Designing a minibinder for an Ignavibacteria RNA polymerase sigma factor

Target, an RNA polymerase sigma factor from Ignavibacteria (possibly one domain of it): MLKQIKYKSLIKQLKNKIFSYALFMVNNRMDAEDITQEVFIKLWNNFENINLKKAKSWLLSSTHNLSIDYIRKRKNIMSDTMKINENKTSKDPNIMVDPEISYKRNLLKERINNSIKKLPDNLKSVFVLYEIEGFKYKEISKALDVPINSVKVYLLRARKKLQEDLREFRYEN

Starting binder: MTELERFAQEIIEHGDPDAFLRFVVRYRKNPSAQSPYIIRRLKEALEKTDDPEKRKMLRMLLNFVEGSEASQ

All structures and binding outcomes here are computed predictions, not laboratory measurements.

1. Binder Asp18 forms a salt bridge with target Arg159 and a hydrogen bond to Gln163. Binder Arg26 pairs with target Glu131, and Glu66 grazes target Ile101. Would p.Asp18Val/p.Arg26Tyr/p.Glu66Asp be worth keeping? Result: No, predicted binding declines sharply. The mutant has no reliable placement on the target. Removing charges that complement the target is a likely cause, though no substitution is tested alone.

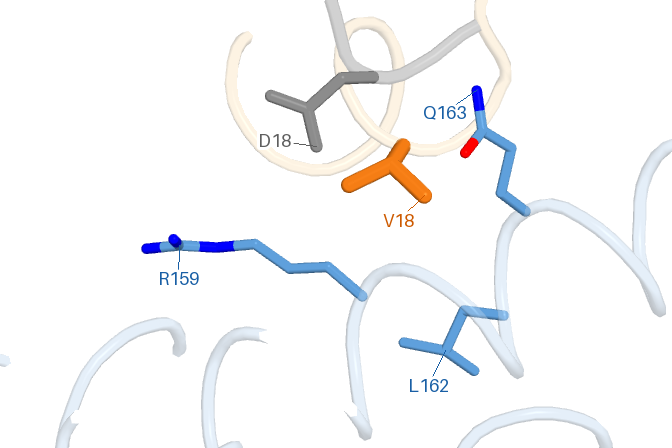
Close-up of p.Asp18Val, with the old side chain gray, the new one orange, and target Arg159, Leu162 and Gln163 blue. These views use one predicted model apiece and draw its polar contacts as dashes; the text counts only contacts that most of the models share.

2. Binder Phe64, in helix 4, rests against target Arg105 and Leu108. Does p.Phe64Gln make a better, worse or equivalent binder? Result: Equivalent, by prediction, so the starting design stays. Glutamine keeps both contacts and hydrogen-bonds to the target Arg105 backbone, suggesting that an aromatic ring is dispensable here.

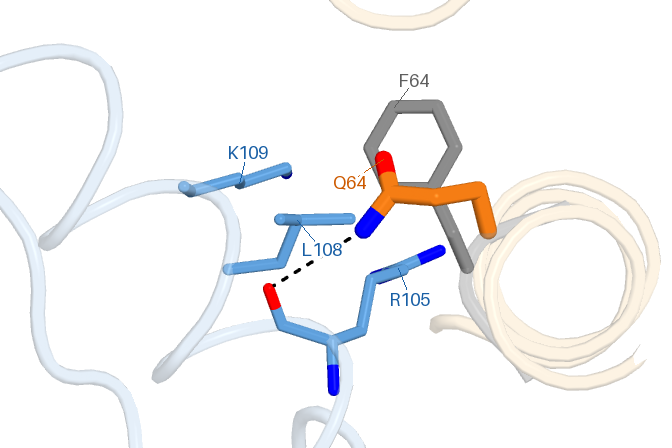
p.Phe64Gln beside target Arg105, Leu108 and Lys109.

3. Near the binder's salt-bridging Asp18 in helix 2, Leu21 nestles against target Arg159, Leu162 and Leu166. In helix 4, Met57 meets target Arg170. Is p.Asp18Thr/p.Leu21Asn/p.Met57Ile better, worse or the same as the best design so far? Result: Predicted to be far worse, with no dependable bound structure. Losing a charge and putting a polar amide against leucines may both contribute.

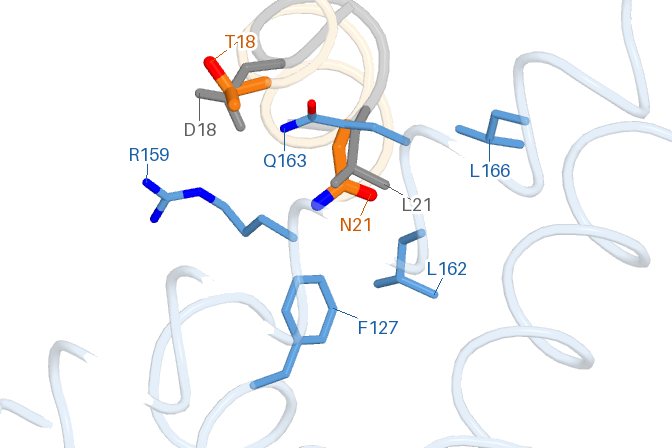
p.Leu21Asn and p.Asp18Thr, overlaid on the earlier pose, with target Arg159, Leu162, Gln163 and Leu166.

4. Binder Pro17 brushes target Gln163, Asp18 pairs with target Arg159, and Val25 sits against target Phe127, Glu131 and Ile132. Say we introduce p.Pro17Arg/p.Asp18Ser/p.Val25Ala: gain, loss or no real change? Result: A large predicted loss. The complex is too uncertain to read, but serine lacks aspartate's charge and alanine would probably cover less of the hydrophobic patch.

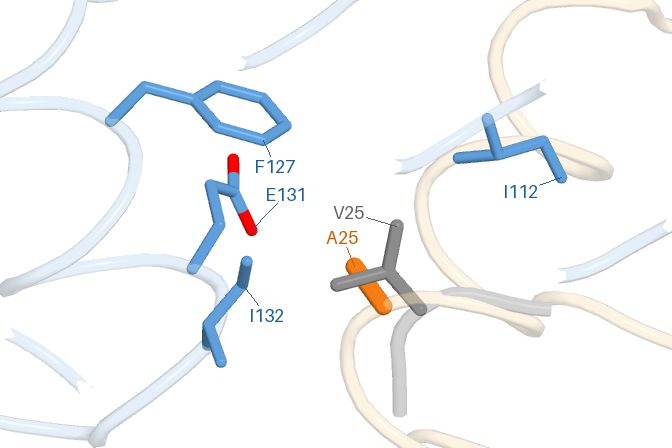
p.Val25Ala among target Ile112, Phe127, Glu131 and Ile132.

5. Binder Phe20 lies against target Leu108 and Leu166, Met57 touches target Arg170, and Gly67 skims target Ile101 and Arg105. Is p.Phe20Leu/p.Met57Trp/p.Gly67Leu worth it? Result: Probably not; binding is predicted to fall steeply. Leu20 retains only target Leu108, Trp57 adds target Phe169, and Leu67 reaches target Lys104 and Asn106. The binder shifts, and its Asp18 and Arg22 lose their salt bridges to target Arg159 and Glu131. The altered bulk may pull helix 2 out of alignment.

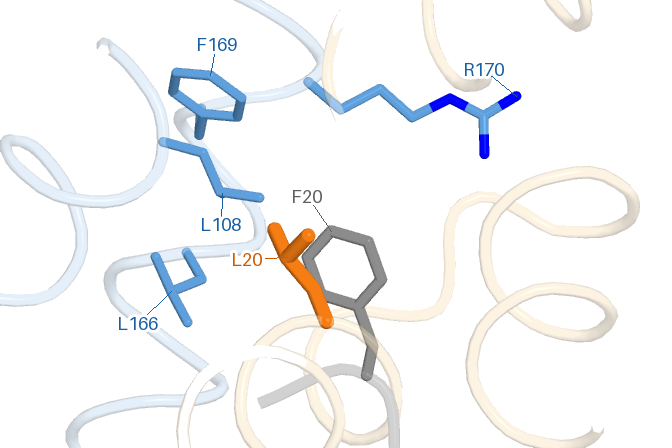
p.Phe20Leu with target Leu108, Leu166, Phe169 and Arg170.

6. Binder Arg28, in helix 2, makes only glancing contact with target Ile132. If p.Arg28Gln were adopted, would it be worth keeping? Result: Yes, predicted binding improves, and the substitution is carried forward. Gln28 hydrogen-bonds to target Asn113. Binder Arg26 also gains a hydrogen bond to the target Glu131 backbone, and Lys29 a salt bridge with target Glu133. The shorter, neutral amide seems to find a partner while letting its neighbours settle.

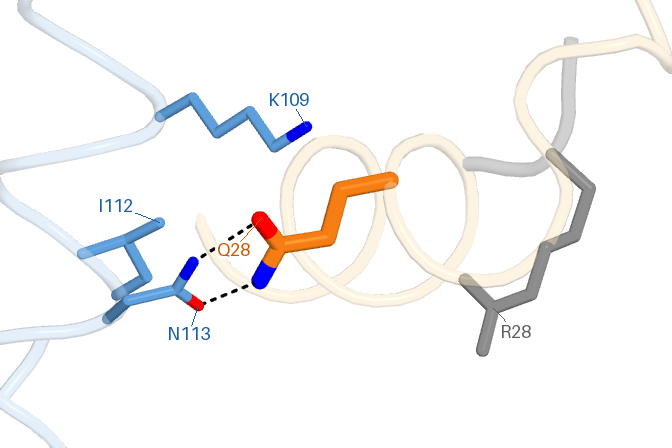
p.Arg28Gln, with the old binder overlaid on the new pose, near target Lys109, Ile112 and Asn113.

7. In binder helix 4, Lys56 hydrogen-bonds to the target Arg170 backbone, Met60 lies along target Phe169, Arg170 and Asn173, and Gly67 has no consistent partner. Is p.Lys56Ser/p.Met60Leu/p.Gly67Gln a better, worse or equivalent binder? Result: Equivalent as modelled, and it is set aside. Ser56 loses the hydrogen bond, Leu60 retains target Phe169 and Arg170, and Gln67 reaches target Asn106. Gains and losses may cancel.

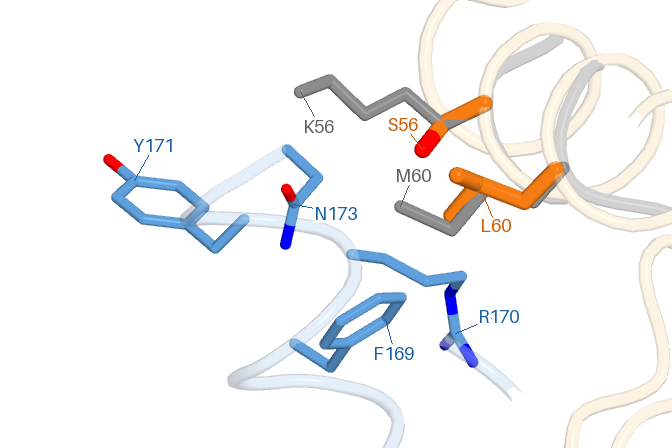
p.Met60Leu and p.Lys56Ser beside target Phe169, Arg170, Tyr171 and Asn173.

8. Binder Phe64 now leans on target Leu108 and Lys109, while binder Gly67 and Glu69 make no lasting contact. Is p.Phe64His/p.Gly67Gln/p.Glu69Ala better, worse or the same as the best design so far? Result: About the same in predicted binding, so it is not kept. His64 holds only target Leu108, Gln67 meets target Asn106, and Ala69 stays unengaged. Position 64 again appears to tolerate a more polar side chain.

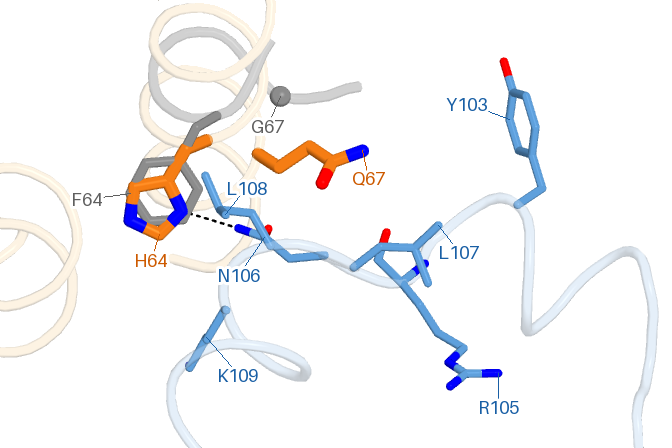
p.Phe64His and p.Gly67Gln near target Asn106, Leu107, Leu108 and Lys109.

9. Binder Val25 fits among target Ile112, Phe127, Glu131 and Ile132. Say we engineer in p.Val25Phe: gain, loss or no real change? Result: A large computed loss, with no trustworthy docking. Both side chains are hydrophobic, so the likely problem is a ring too large for the space valine occupies.

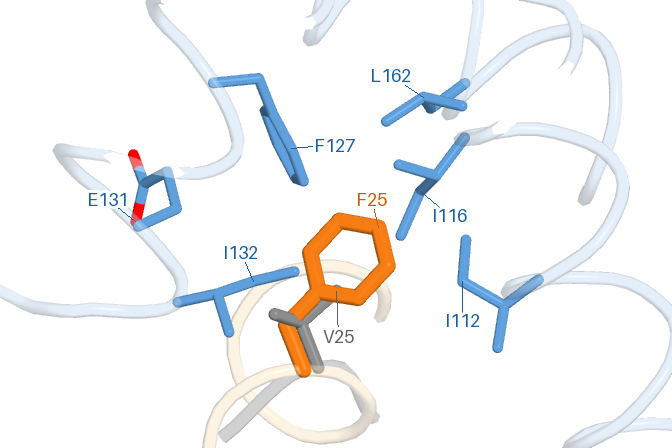
p.Val25Phe, overlaid on the earlier pose, among target Ile112, Phe127, Glu131 and Ile132.

10. Binder Glu10, in helix 1, and Gly67 lack regular partners, while Met60 contacts target Phe169, Arg170 and Asn173. Is p.Glu10Ala/p.Met60Leu/p.Gly67Gln worth it? Result: Probably, yes. A gain is predicted, and all three substitutions are kept. Leu60 stays against target Phe169 and Arg170. Target Asn106 now touches binder Gln67 and hydrogen-bonds with binder Ser68 and the Phe64 backbone. Mutant 7 shares two of these substitutions, so the difference may lie in retaining Lys56 or replacing Glu10, although Ala10 has no contact to explain a benefit.

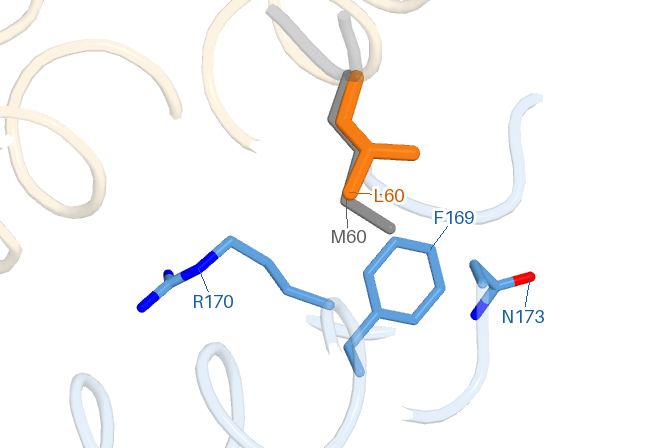
p.Met60Leu with target Phe169, Arg170 and Asn173.

11. Binder Val24 presses on target Leu108 and Ile112, and Phe64 on target Leu108 and Lys109. Binder Ser68 and the Phe64 backbone hydrogen-bond to target Asn106. Would p.Val24Ala/p.Phe64His/p.Ser68Leu be worth keeping? Result: Yes, modelled binding improves, making this the best design so far. His64 keeps the packing, but both hydrogen bonds disappear, and Ala24 and Leu68 only graze the target. Binder Asp18 and Gln28 gain packing against target Gln163 and Lys109, respectively, while binder Leu21 and Val25 lose some. These mixed changes do not readily explain the gain.

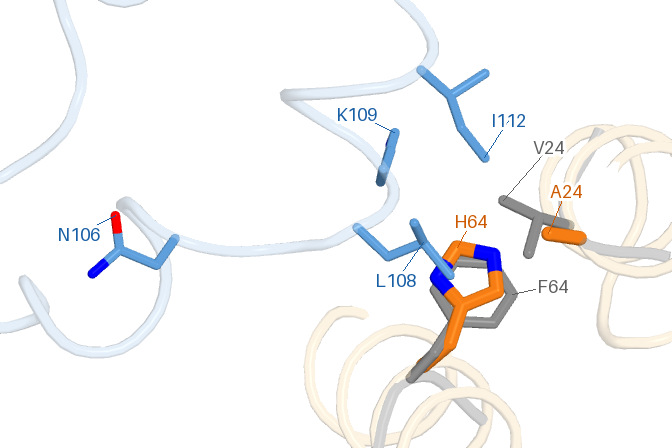
p.Phe64His and p.Val24Ala beside target Asn106, Leu108, Lys109 and Ile112.

12. Binder Arg22 forms a salt bridge with target Glu131 but lies close to the target's positive Arg159. Gln28 touches target Lys109 and hydrogen-bonds to Asn113, and binder Leu60 covers target Phe169 and Arg170. Is p.Arg22Asp/p.Gln28Lys/p.Leu60Phe a better, worse or equivalent binder? Result: Much worse, by prediction, with no credible bound arrangement. Asp22 could repel target Glu131, and Lys28 could repel target Lys109; the effect of Phe60 cannot be separated.

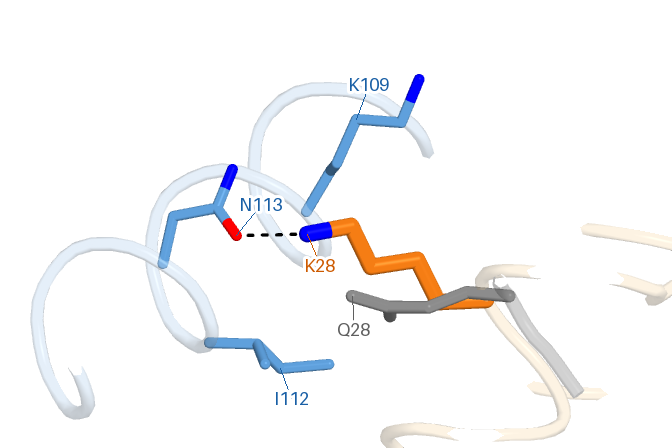
p.Gln28Lys near target Lys109, Ile112 and Asn113.

13. Binder Phe20 now contacts target Leu166 and Arg170, Leu21 sits against target Arg159, Leu162 and Leu166, and Arg22 pairs with target Glu131. Is p.Phe20Leu/p.Leu21His/p.Arg22Glu better, worse or the same as the best design so far? Result: Far worse in computed binding, and the binder's position is uncertain. Poorer hydrophobic packing and another charge reversal at position 22 are both plausible causes.

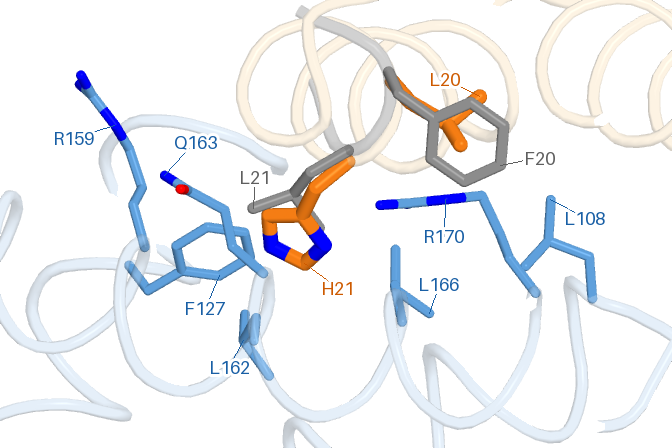
p.Leu21His and p.Phe20Leu, overlaid on the earlier pose, with target Arg159, Leu162, Leu166 and Arg170.

14. Binder Gln28 engages target Lys109 and Asn113, Met57 rests on target Arg170, and Gln67 now meets target Leu107. Say we build p.Gln28Tyr/p.Met57Ser/p.Gln67Tyr: gain, loss or no real change? Result: A heavy loss is expected, and no convincing complex emerges. Tyrosines may not fit where the flexible amides do, and serine may be too short to replace methionine.

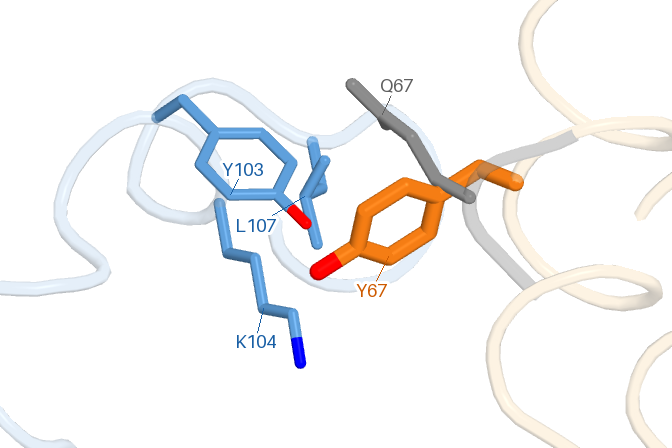
p.Gln67Tyr, overlaid on the earlier pose, near target Tyr103, Lys104 and Leu107.

15. Binder Asp18, Arg26 and Lys29 form salt bridges with target Arg159, Glu131 and Glu133, respectively. Is p.Asp18Glu/p.Arg26Glu/p.Lys29Arg worth it? Result: Probably not; binding is predicted to drop greatly. These bridges all vanish. Glu18 only brushes target Arg159 and Gln163, Glu26 disengages, and Arg29 merely keeps a contact with target Ile132. Repulsion between binder Glu26 and target Glu131 is a likely factor, and side-chain length may matter even where charge is preserved.

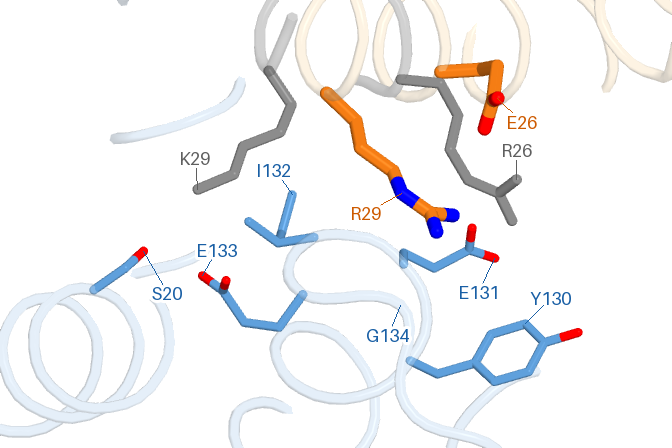
p.Lys29Arg and p.Arg26Glu beside target Glu131, Ile132 and Glu133.

16. Binder Leu21 is tucked against target Arg159, Leu162 and Leu166. If p.Leu21Gln were adopted, would it be worth keeping? Result: No, predicted binding declines severely, leaving no reliable pose. Burying an amide against leucines probably costs hydrogen bonds to water without replacing them. This lone substitution supports the suspicion that polar residues here also hurt mutants 3 and 13.

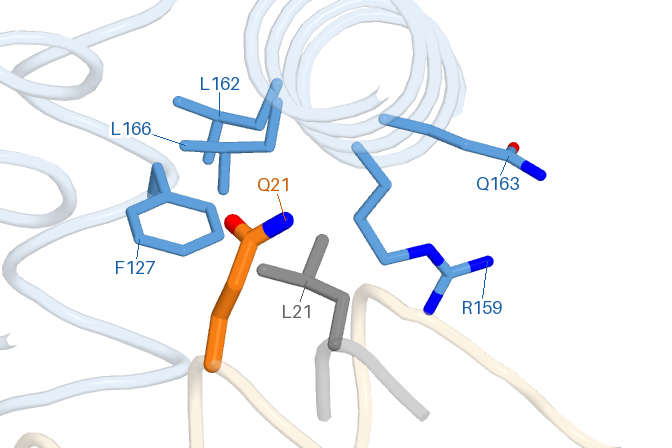
p.Leu21Gln among target Phe127, Arg159, Leu162 and Leu166.

The best design overall is mutant 11, predicted to bind far better than the start. It carries p.Glu10Ala/p.Val24Ala/p.Arg28Gln/p.Met60Leu/p.Phe64His/p.Gly67Gln/p.Ser68Leu.

Final binder: MTELERFAQAIIEHGDPDAFLRFAVRYQKNPSAQSPYIIRRLKEALEKTDDPEKRKMLRLLLNHVEQLEASQ

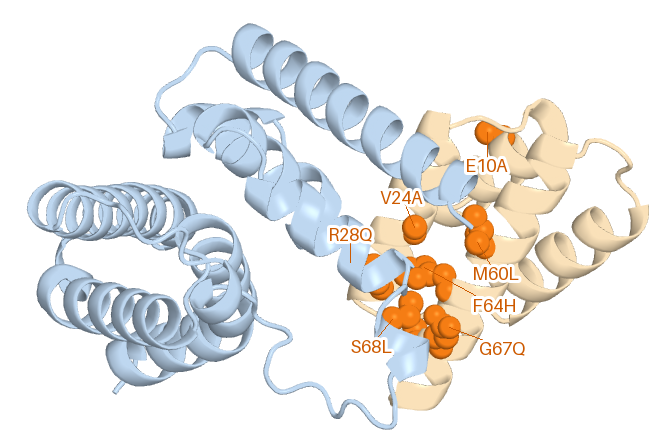
The final complex, with the target pale blue, the binder pale orange and side chains that differ from the start as orange spheres.

For this target, the predictions favor a binder whose helix 2 has a closely fitted hydrophobic centre: Leu21 against target Leu162 and Leu166, Phe20 alongside, and compact Val25 against target Ile112, Phe127 and Ile132. Around it they favor neutral Gln28 facing target Asn113, and complementary charges: Asp18 for target Arg159, Arg22 and Arg26 for target Glu131, and Lys29 for target Glu133. Single substitutions support the choices at 21, 25 and 28; the others rest on contacts and combined changes.

Binder helix 4 appears more forgiving. Lys56, Met57 and Leu60 cover the region around target Arg170, position 64 accepts phenylalanine, glutamine or histidine against target Leu108, and Gln67 reaches the nearby target loop. The predictions argue against polarity at 21 and a bulky ring at 25 and, less directly, against replacing Asp18 or putting acidic residues at 22 or 26.